Substitutions in an antibody Fv directed at a DUF503 domain-containing protein

Target, a DUF503 domain-containing protein: MYVGTIKIYLVANWVHSLKEKRMIIKSLASKVRNKFNVSIAEIGNQDLHQSIVLGIACIGSDYVYADNIIEDVLNFIEKSTDAYVSNVEKEIISL

Starting Fv: VH: QVQLVQSGAEVKKPGASVKVSCKASGYTDLDLPINWMRQAPGQGLEWMGWIRPAVGWTTYADKFQGRVTFTLDTSISTAYMELSRLRSDDTAVYYCARRAFSDDGDYLVLAIWGQGTLVTVSS VL: DVVMTQSPLSLPVTLGQPASISCRSSQSLLDNDGDSYLHWYLQKPGQSPQLLIYLASNRVSGVPDRFSGSGSGTDFTLKISRVEAEDVGVYYCMQDFHLPYTFGQGTKLEIK

Predicted starting complex, target first:
């Protein structure tokens, strides 16, 4: 069993409150869940309104399948968000 | 308050290109993506895509992929849309627009629109 | 692409009477929190579109309360309780849940 994981670091310099940030995260996470069978959540920088760290995970029967899902989610987020992707940390784990 | 001011009307021949400008004024930074739409005479609105100011990354609607290019000049707070290989059915009013938070911060809405730029493509 | 279908396309109305515009989405616009990503615009003659309603039912600040939006998922309605002369123009529904973003065909409201 393989677990595909990715941390996506987003910057939104136009966000002025934690409320506005949470709306951005809610909207993006909803679009991702609608299109992909993955788990997605905010996993860091909860107190910073212009910085977002999203964690995404999936399960695959092989490495390539899990990796493809993770790459497809990253591409979708890059095309779908008003925010800027500043950094990405991907790991595919064998369990 | 952000206002978007677009360049003036243009008349072009088929096969030419057009470049429409969209300048943000009042609140000087382009910090949210600029969306581009068009509206053919007597027709509805059509989303063409957007450009993100931080990195200049673009998303184009498939219909326009390969013919449209979005660019930014952040030093003058101006976005550009260039449409190449013009056809008569590209005659339309072209709009730039950006999102703004609602007063309560409960949604990022596409609320700020430029005045539109008429592009006429005729032989 | 998500198709947005408006009805009617032409809406002649007597001043002071109610008006109703329907919008149907070919795919659900509903998220897990119960929000529907459907927005209503008015394009007055010679003007840019202006936002009236966002997330199906929320009026933008400054929009008169005679405008109301309702619906969820795929079926949405914009209502004007008493039409005024300033309400003339073309009404569009728009979705921003799915890429590409798409608009309805428009409903032209006229005073008869």
């Amino acid at each position: 069993m393989y677990v595909g994981t990715i941390k996506i670091y987003l910057v939104a310099n136009w966000v002025h409150s934690l409320k506005e940030k949470r709306m951005i995260i809610k909207s993006l996470a909803s679009k991702v869940r609608n299109k992909f069978n993955v788990s997605i959540a905010e996993i860091g920088n909860q107190d910073l309104h212009q910085s977002i760290v999203l964690g995404i995970a999936c399960i695959g029967s092989d490495y390539v399948y899990a990796d493809n899902i993770i790459e497809d989610v990253l591409n979708f987020i890059e095309k779908s968000t008003d925010a800027y992707v500043s950094n990405v940390e991907k790991e595919i784990i064998s369990l | 308050q952000v206002q978007l001011v677009q360049s003036g009307a243009e008349v072009k021949k088929p096969g030419a290109s057009v470049k429409v400008s969209c300048k943000a004024s009042g609140y000087t930074d382009l910090d949210l993506p600029i969306n581009w739409m068009r509206q053919a005479p007597g027709q509805g609105l059509e989303w063409m895509g957007w450009i993100r100011p931080a990195v200049g990354w673009t998303t184009y609607a498939d219909k326009f992929q390969g013919r449209v290019t979005f660019t930014l000049d952040t030093s003058i707070s101006t976005a550009y849309m260039e449409l190449s290989r013009l056809r008569s059915d590209d005659t339309a009013v072209y709009y730039c627009a950006r999102r703004a938070f609602s007063d309560d911060g409960d949604y990022l809405v596409l609320a700020i629109w430029g005045q539109g730029t008429l592009v006429t493509v005729s032989s | 692409d998500v198709v947005m279908t408006q009805s009617p396309l032409s809406l002649p109305v007597t001043l002071g009477q109610p008006a109703s515009i329907s919008c149907r989405s070919s795919q659900s616009l509903l998220d897990n929190d119960g929000d529907s990503y459907l927005h209503w615009y008015l394009q007055k003659p010679g003007q840019s579109p202006q936002l009236l309603i966002y997330l199906a039912s929320n009026r933008v600040s400054g929009v008169p309360d005679r405008f109301s939006g309702s619906g969820s998922g795929t079926d949405f309605t914009l209502k004007i309780s008493r039409v005024e002369a300033e309400d003339v123009g073309v009404y569009y529904c728009m979705q921003d849940f799915h890429l590409p973003y798409t608009f309805g065909q428009g409903t032209k409201l006229e005073i008869k």

The site comprised helical target residues from Lys19 to Asn34 and from Asn75 to Ser80, the loop residues Trp14, Val15 and Thr81 to Ala83, and the strand residues Tyr84 and Val85. Binder residues are marked HC (heavy chain) or LC (light chain) and numbered sequentially along each chain; unmarked residues belong to the target. All structures and effects on binding were computed rather than measured.

The first design carried LC p.Phe97Trp in CDR-L3, where the phenylalanine lay against Ser30, Lys31 and Asn34. With this substitution, predicted binding was greatly reduced relative to the starting Fv. No reliable binding geometry emerged, possibly because the larger indole did not fit against the helix.

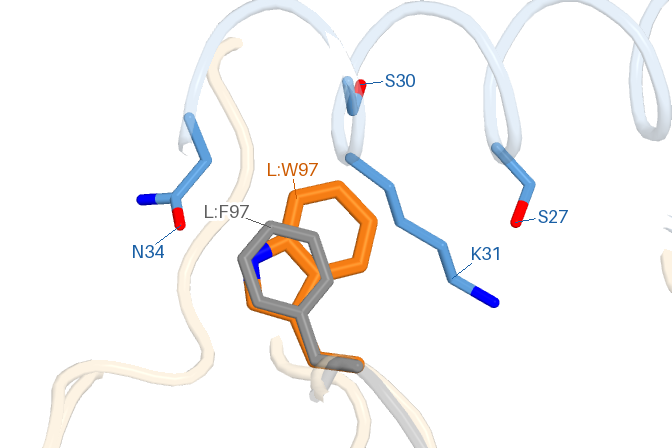
LC p.Phe97Trp is overlaid on the earlier pose, with the old side chain gray, the new one orange, and target Ser27, Ser30, Lys31 and Asn34 blue. Each close-up shows one of several predicted models, with close polar atoms joined by dashes; the text follows the consensus of the predictions, so the two can differ.

HC p.Thr59His replaced a CDR-H2 threonine that touched Lys79 and hydrogen-bonded to its backbone. Compared with the starting Fv, it produced much looser modelled binding. The Fv could not be placed with confidence; an imidazole probably could not reproduce the close approach of threonine.

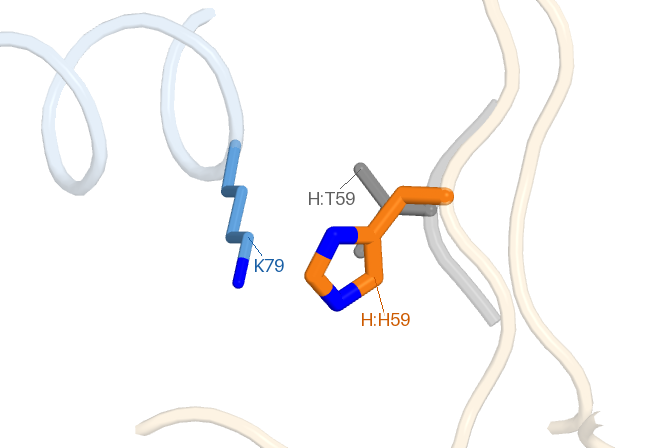
HC p.Thr59His is overlaid on the earlier pose beside target Lys79.

HC p.Thr59Tyr exchanged the same threonine, the partner of Lys79, for a larger hydroxyl-bearing residue. In simulations, this variant was predicted to bind far less favorably than the starting Fv. The tyrosine still touched Lys79 but made no backbone hydrogen bond. HC Trp50 also lost contact with Ser80 and Thr81, and HC Asp31 lost its backbone hydrogen bond to Trp14, suggesting that the added bulk shifted the heavy chain.

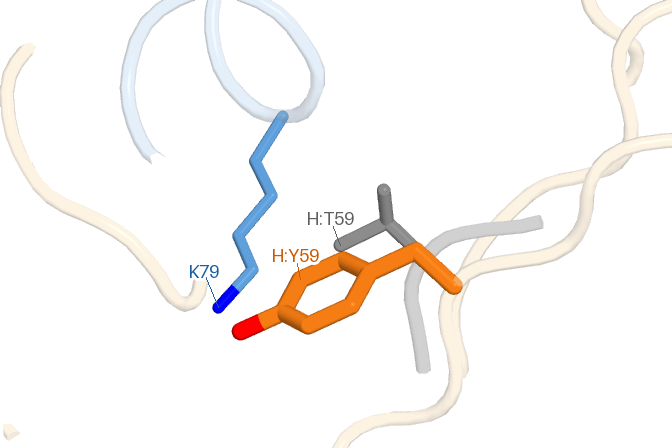
HC p.Thr59Tyr is shown with target Lys79.

HC p.Leu32Ile altered a CDR-H1 leucine that rested on Trp14. The substitution was expected to weaken the complex severely. Its contacts could not be assigned, but since size and hydrophobicity were conserved, the position of the side-chain branch may have mattered.

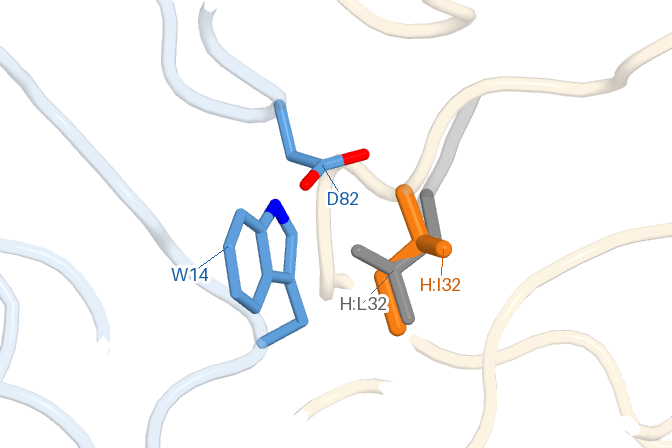
HC p.Leu32Ile is overlaid on the earlier pose near target Trp14 and Asp82.

HC p.Leu32Tyr offered Trp14 an aromatic neighbor in place of that leucine. With it applied, predicted binding fell far below that of the starting Fv. The model settled on no clear arrangement, and the ring was perhaps too large for the space.

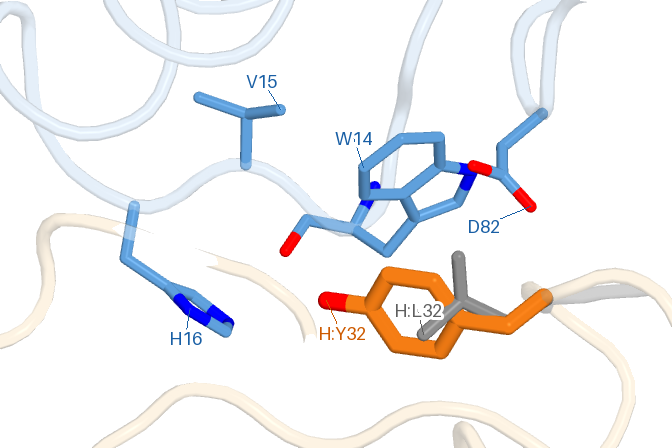
HC p.Leu32Tyr is overlaid on the earlier pose near target Trp14, Val15, His16 and Asp82.

HC p.Asp104Asn neutralized a CDR-H3 aspartate that made a backbone hydrogen bond to Lys19. It produced much looser computed binding than the starting Fv, and the placement of the binder was uncertain. A backbone bond alone did not explain this, although the negative charge may have been useful near the lysine.

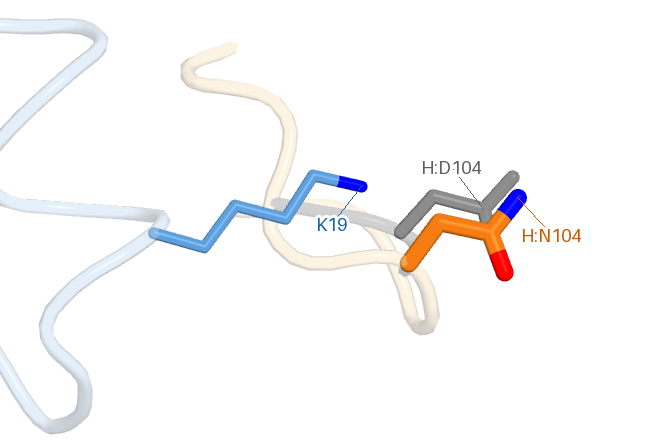
HC p.Asp104Asn is shown with target Lys19.

HC p.Leu32Arg put a long, charged side chain where leucine met Trp14. In simulations, the variant was predicted to bind far less favorably than the starting Fv and adopted no dependable pose. Together with the isoleucine and tyrosine results, this suggested a requirement for the particular nonpolar shape of leucine.

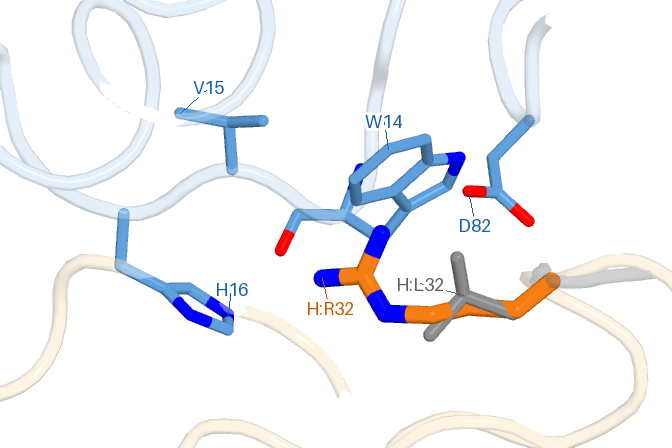
HC p.Leu32Arg is overlaid on the earlier pose near target Trp14, Val15, His16 and Asp82.

HC p.Arg52Ile replaced the CDR-H2 arginine that hydrogen-bonded to the backbone of Glu78 and Thr81. This was expected to weaken the complex greatly. No trustworthy structure was obtained; the likely cause was that a short hydrocarbon side chain cannot donate hydrogen bonds to backbone carbonyls.

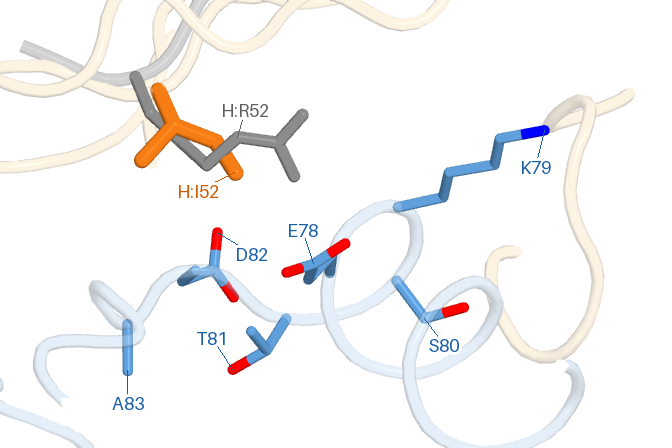
HC p.Arg52Ile is overlaid on the earlier pose beside target Glu78 to Ala83.

LC p.Tyr37Phe removed the hydroxyl from a CDR-L1 tyrosine in contact with Ser27. With this change, predicted binding was sharply reduced, and the starting Fv remained the best design so far. The binding mode was unresolved. The hydroxyl apparently mattered, though no hydrogen bond to the target accounted for its role.

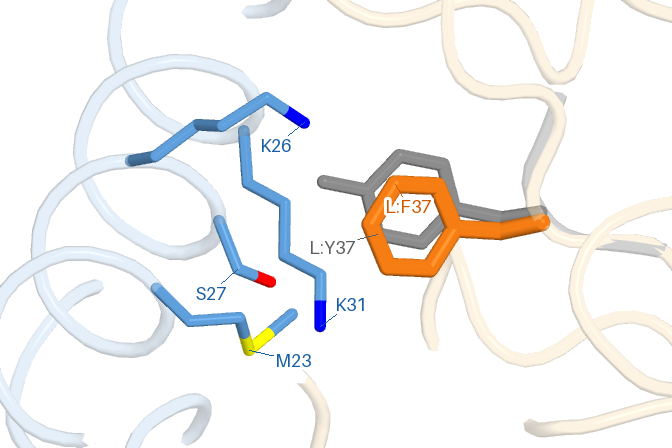
LC p.Tyr37Phe is overlaid on the earlier pose near target Met23, Lys26, Ser27 and Lys31.

HC p.Pro33Ala changed a CDR-H1 proline that sat against Asp82. Compared with the starting Fv, it produced tighter predicted binding and was carried forward. The alanine formed a backbone hydrogen bond to Asp82, plausibly through the amide hydrogen that proline lacks. HC Leu32 gained contact with Asp82 and HC Trp50 with Lys79, while LC Leu99 lost contact with Ser80.

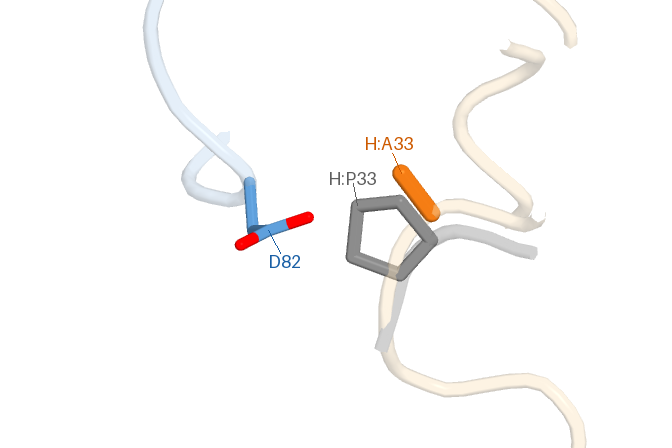
HC p.Pro33Ala is shown with target Asp82.

On that background, HC p.Trp57Lys replaced a CDR-H2 tryptophan lying against Glu78 and Val85. In simulations, the variant was predicted to bind more favorably than the best design so far, and the substitution was kept. The lysine gave up the Val85 contact and formed a salt bridge with Glu78, suggesting that a complementary charge suited this spot better than aromatic bulk.

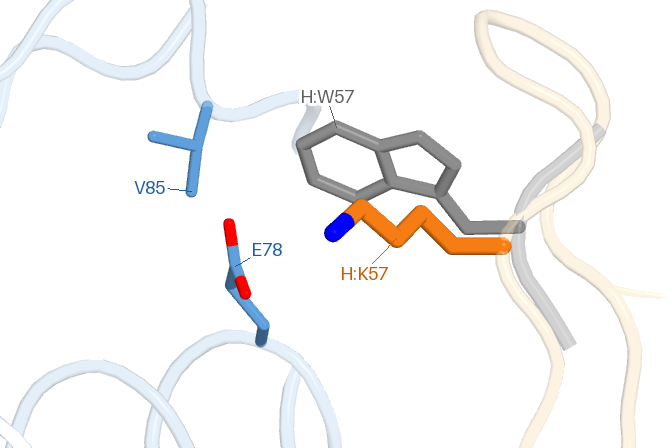
HC p.Trp57Lys is shown with target Glu78 and Val85.

HC p.Leu108Glu introduced an acid at a CDR-H3 leucine that touched Trp14. It was expected to weaken the complex greatly relative to the best design so far and was not retained. The glutamate kept the Trp14 contact and added a hydrogen bond to it, but lay close to Asp82, and LC Tyr37 lost contact with Lys31. Repulsion between the two carboxylates probably outweighed the new bond.

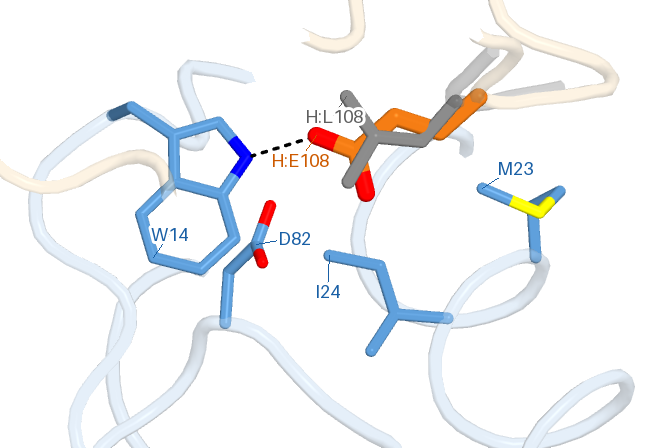
HC p.Leu108Glu is shown with target Trp14, Met23, Ile24 and Asp82.

HC p.Val55Asp introduced an acid at a CDR-H2 valine that touched Tyr84. With it applied, predicted binding was enhanced, and it joined the two retained substitutions. The aspartate still lay against Tyr84, and HC Arg52 recovered the hydrogen bond to the Thr81 backbone seen in the starting Fv. The acid may have helped position that arginine, as its own target contact did not explain the gain.

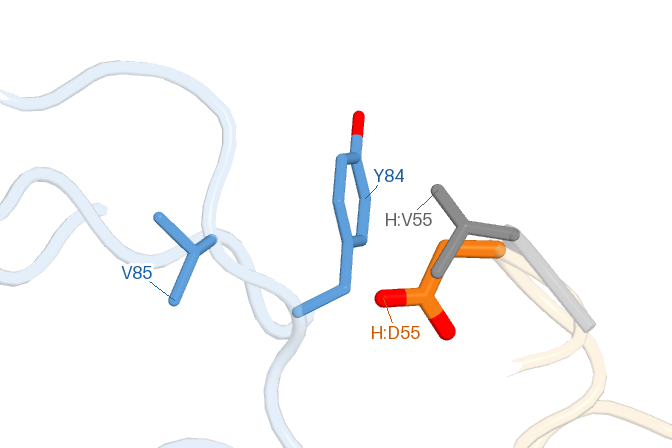
HC p.Val55Asp is shown with target Tyr84 and Val85.

LC p.Tyr37Asn placed a small amide at the CDR-L1 tyrosine, which by then touched both Ser27 and Lys31. It produced looser modelled binding than the best design so far and was set aside. The asparagine made no persistent target contact, probably because it was too short, and HC Lys57 no longer packed against Glu78.

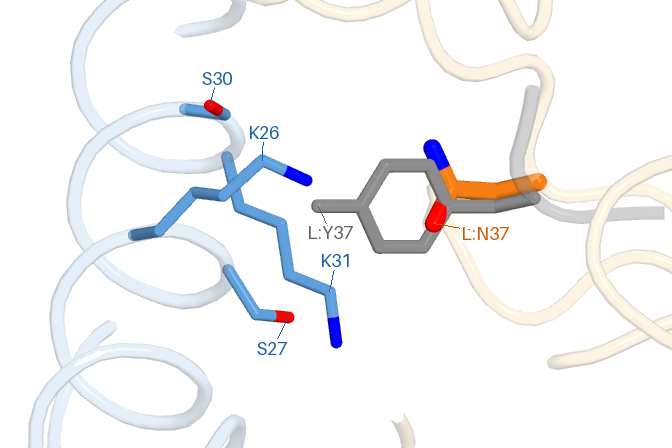
LC p.Tyr37Asn is shown with target Lys26, Ser27, Ser30 and Lys31.

LC p.Tyr37Asp put a negative charge where the same tyrosine met Ser27 and Lys31. In simulations, the variant was predicted to bind less favorably than the best design so far. The aspartate only grazed those residues. LC Asn32 gained packing and a backbone hydrogen bond with Ser30, but LC Asp31 lost contact with Ser30 and LC Leu99 with Phe76. A charge near the target lysines apparently could not make up for the reach of tyrosine.

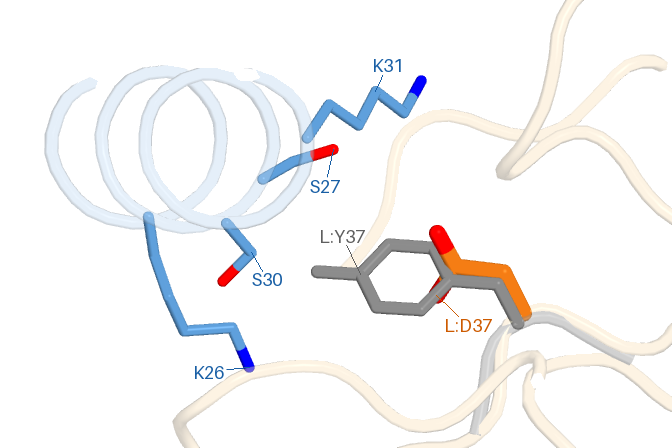
LC p.Tyr37Asp is shown with target Lys26, Ser27, Ser30 and Lys31.

The best design overall was HC p.Pro33Ala/p.Val55Asp/p.Trp57Lys, with the light chain unchanged. It was predicted to bind far more favorably than the starting Fv, and its interface was modelled with confidence.

Final Fv: VH: QVQLVQSGAEVKKPGASVKVSCKASGYTDLDLAINWMRQAPGQGLEWMGWIRPADGKTTYADKFQGRVTFTLDTSISTAYMELSRLRSDDTAVYYCARRAFSDDGDYLVLAIWGQGTLVTVSS VL: DVVMTQSPLSLPVTLGQPASISCRSSQSLLDNDGDSYLHWYLQKPGQSPQLLIYLASNRVSGVPDRFSGSGSGTDFTLKISRVEAEDVGVYYCMQDFHLPYTFGQGTKLEIK

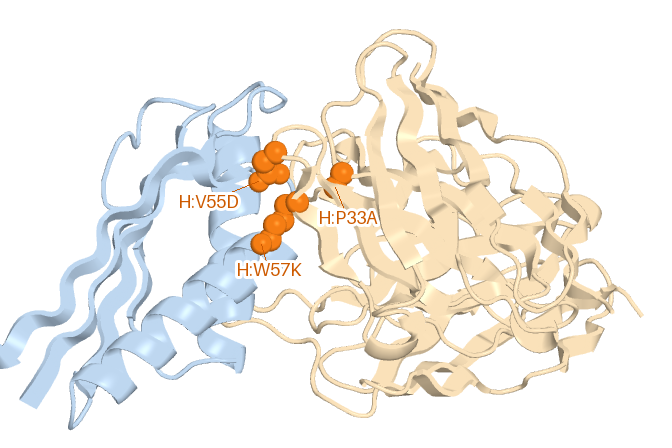
The final complex is shown with the target pale blue, the binder pale orange, and the side chains of HC Ala33, HC Asp55 and HC Lys57 as orange spheres.

Overall, the predictions favored a binder that met the stretch from Glu78 to Tyr84 with well-placed polar groups. These were a backbone able to hydrogen-bond to Asp82 at HC Ala33, a donor to the target backbone at HC Arg52, a positive charge facing Glu78 at HC Lys57, and aspartate over valine at HC position 55. They also favored compact HC Thr59 beside Lys79, nonpolar HC Leu32 and HC Leu108 on Trp14, acidic HC Asp104 near Lys19, and the rings of LC Tyr37 and LC Phe97 against the helix bearing Lys31. Other contacts were modelled but never varied, including HC Trp50 along Lys79 to Asp82, HC Phe101 across Trp14, Met23 and Ile24, and salt bridges from HC Arg99 to Asp82 and from LC Asp31 and LC Asp35 to Lys26. The predictions disfavored rings at HC position 59, a larger ring at LC position 97, an acid beside Asp82 at HC position 108, and short polar residues at LC position 37, as well as even conservative substitutions of HC Leu32, HC Asp104 and LC Tyr37.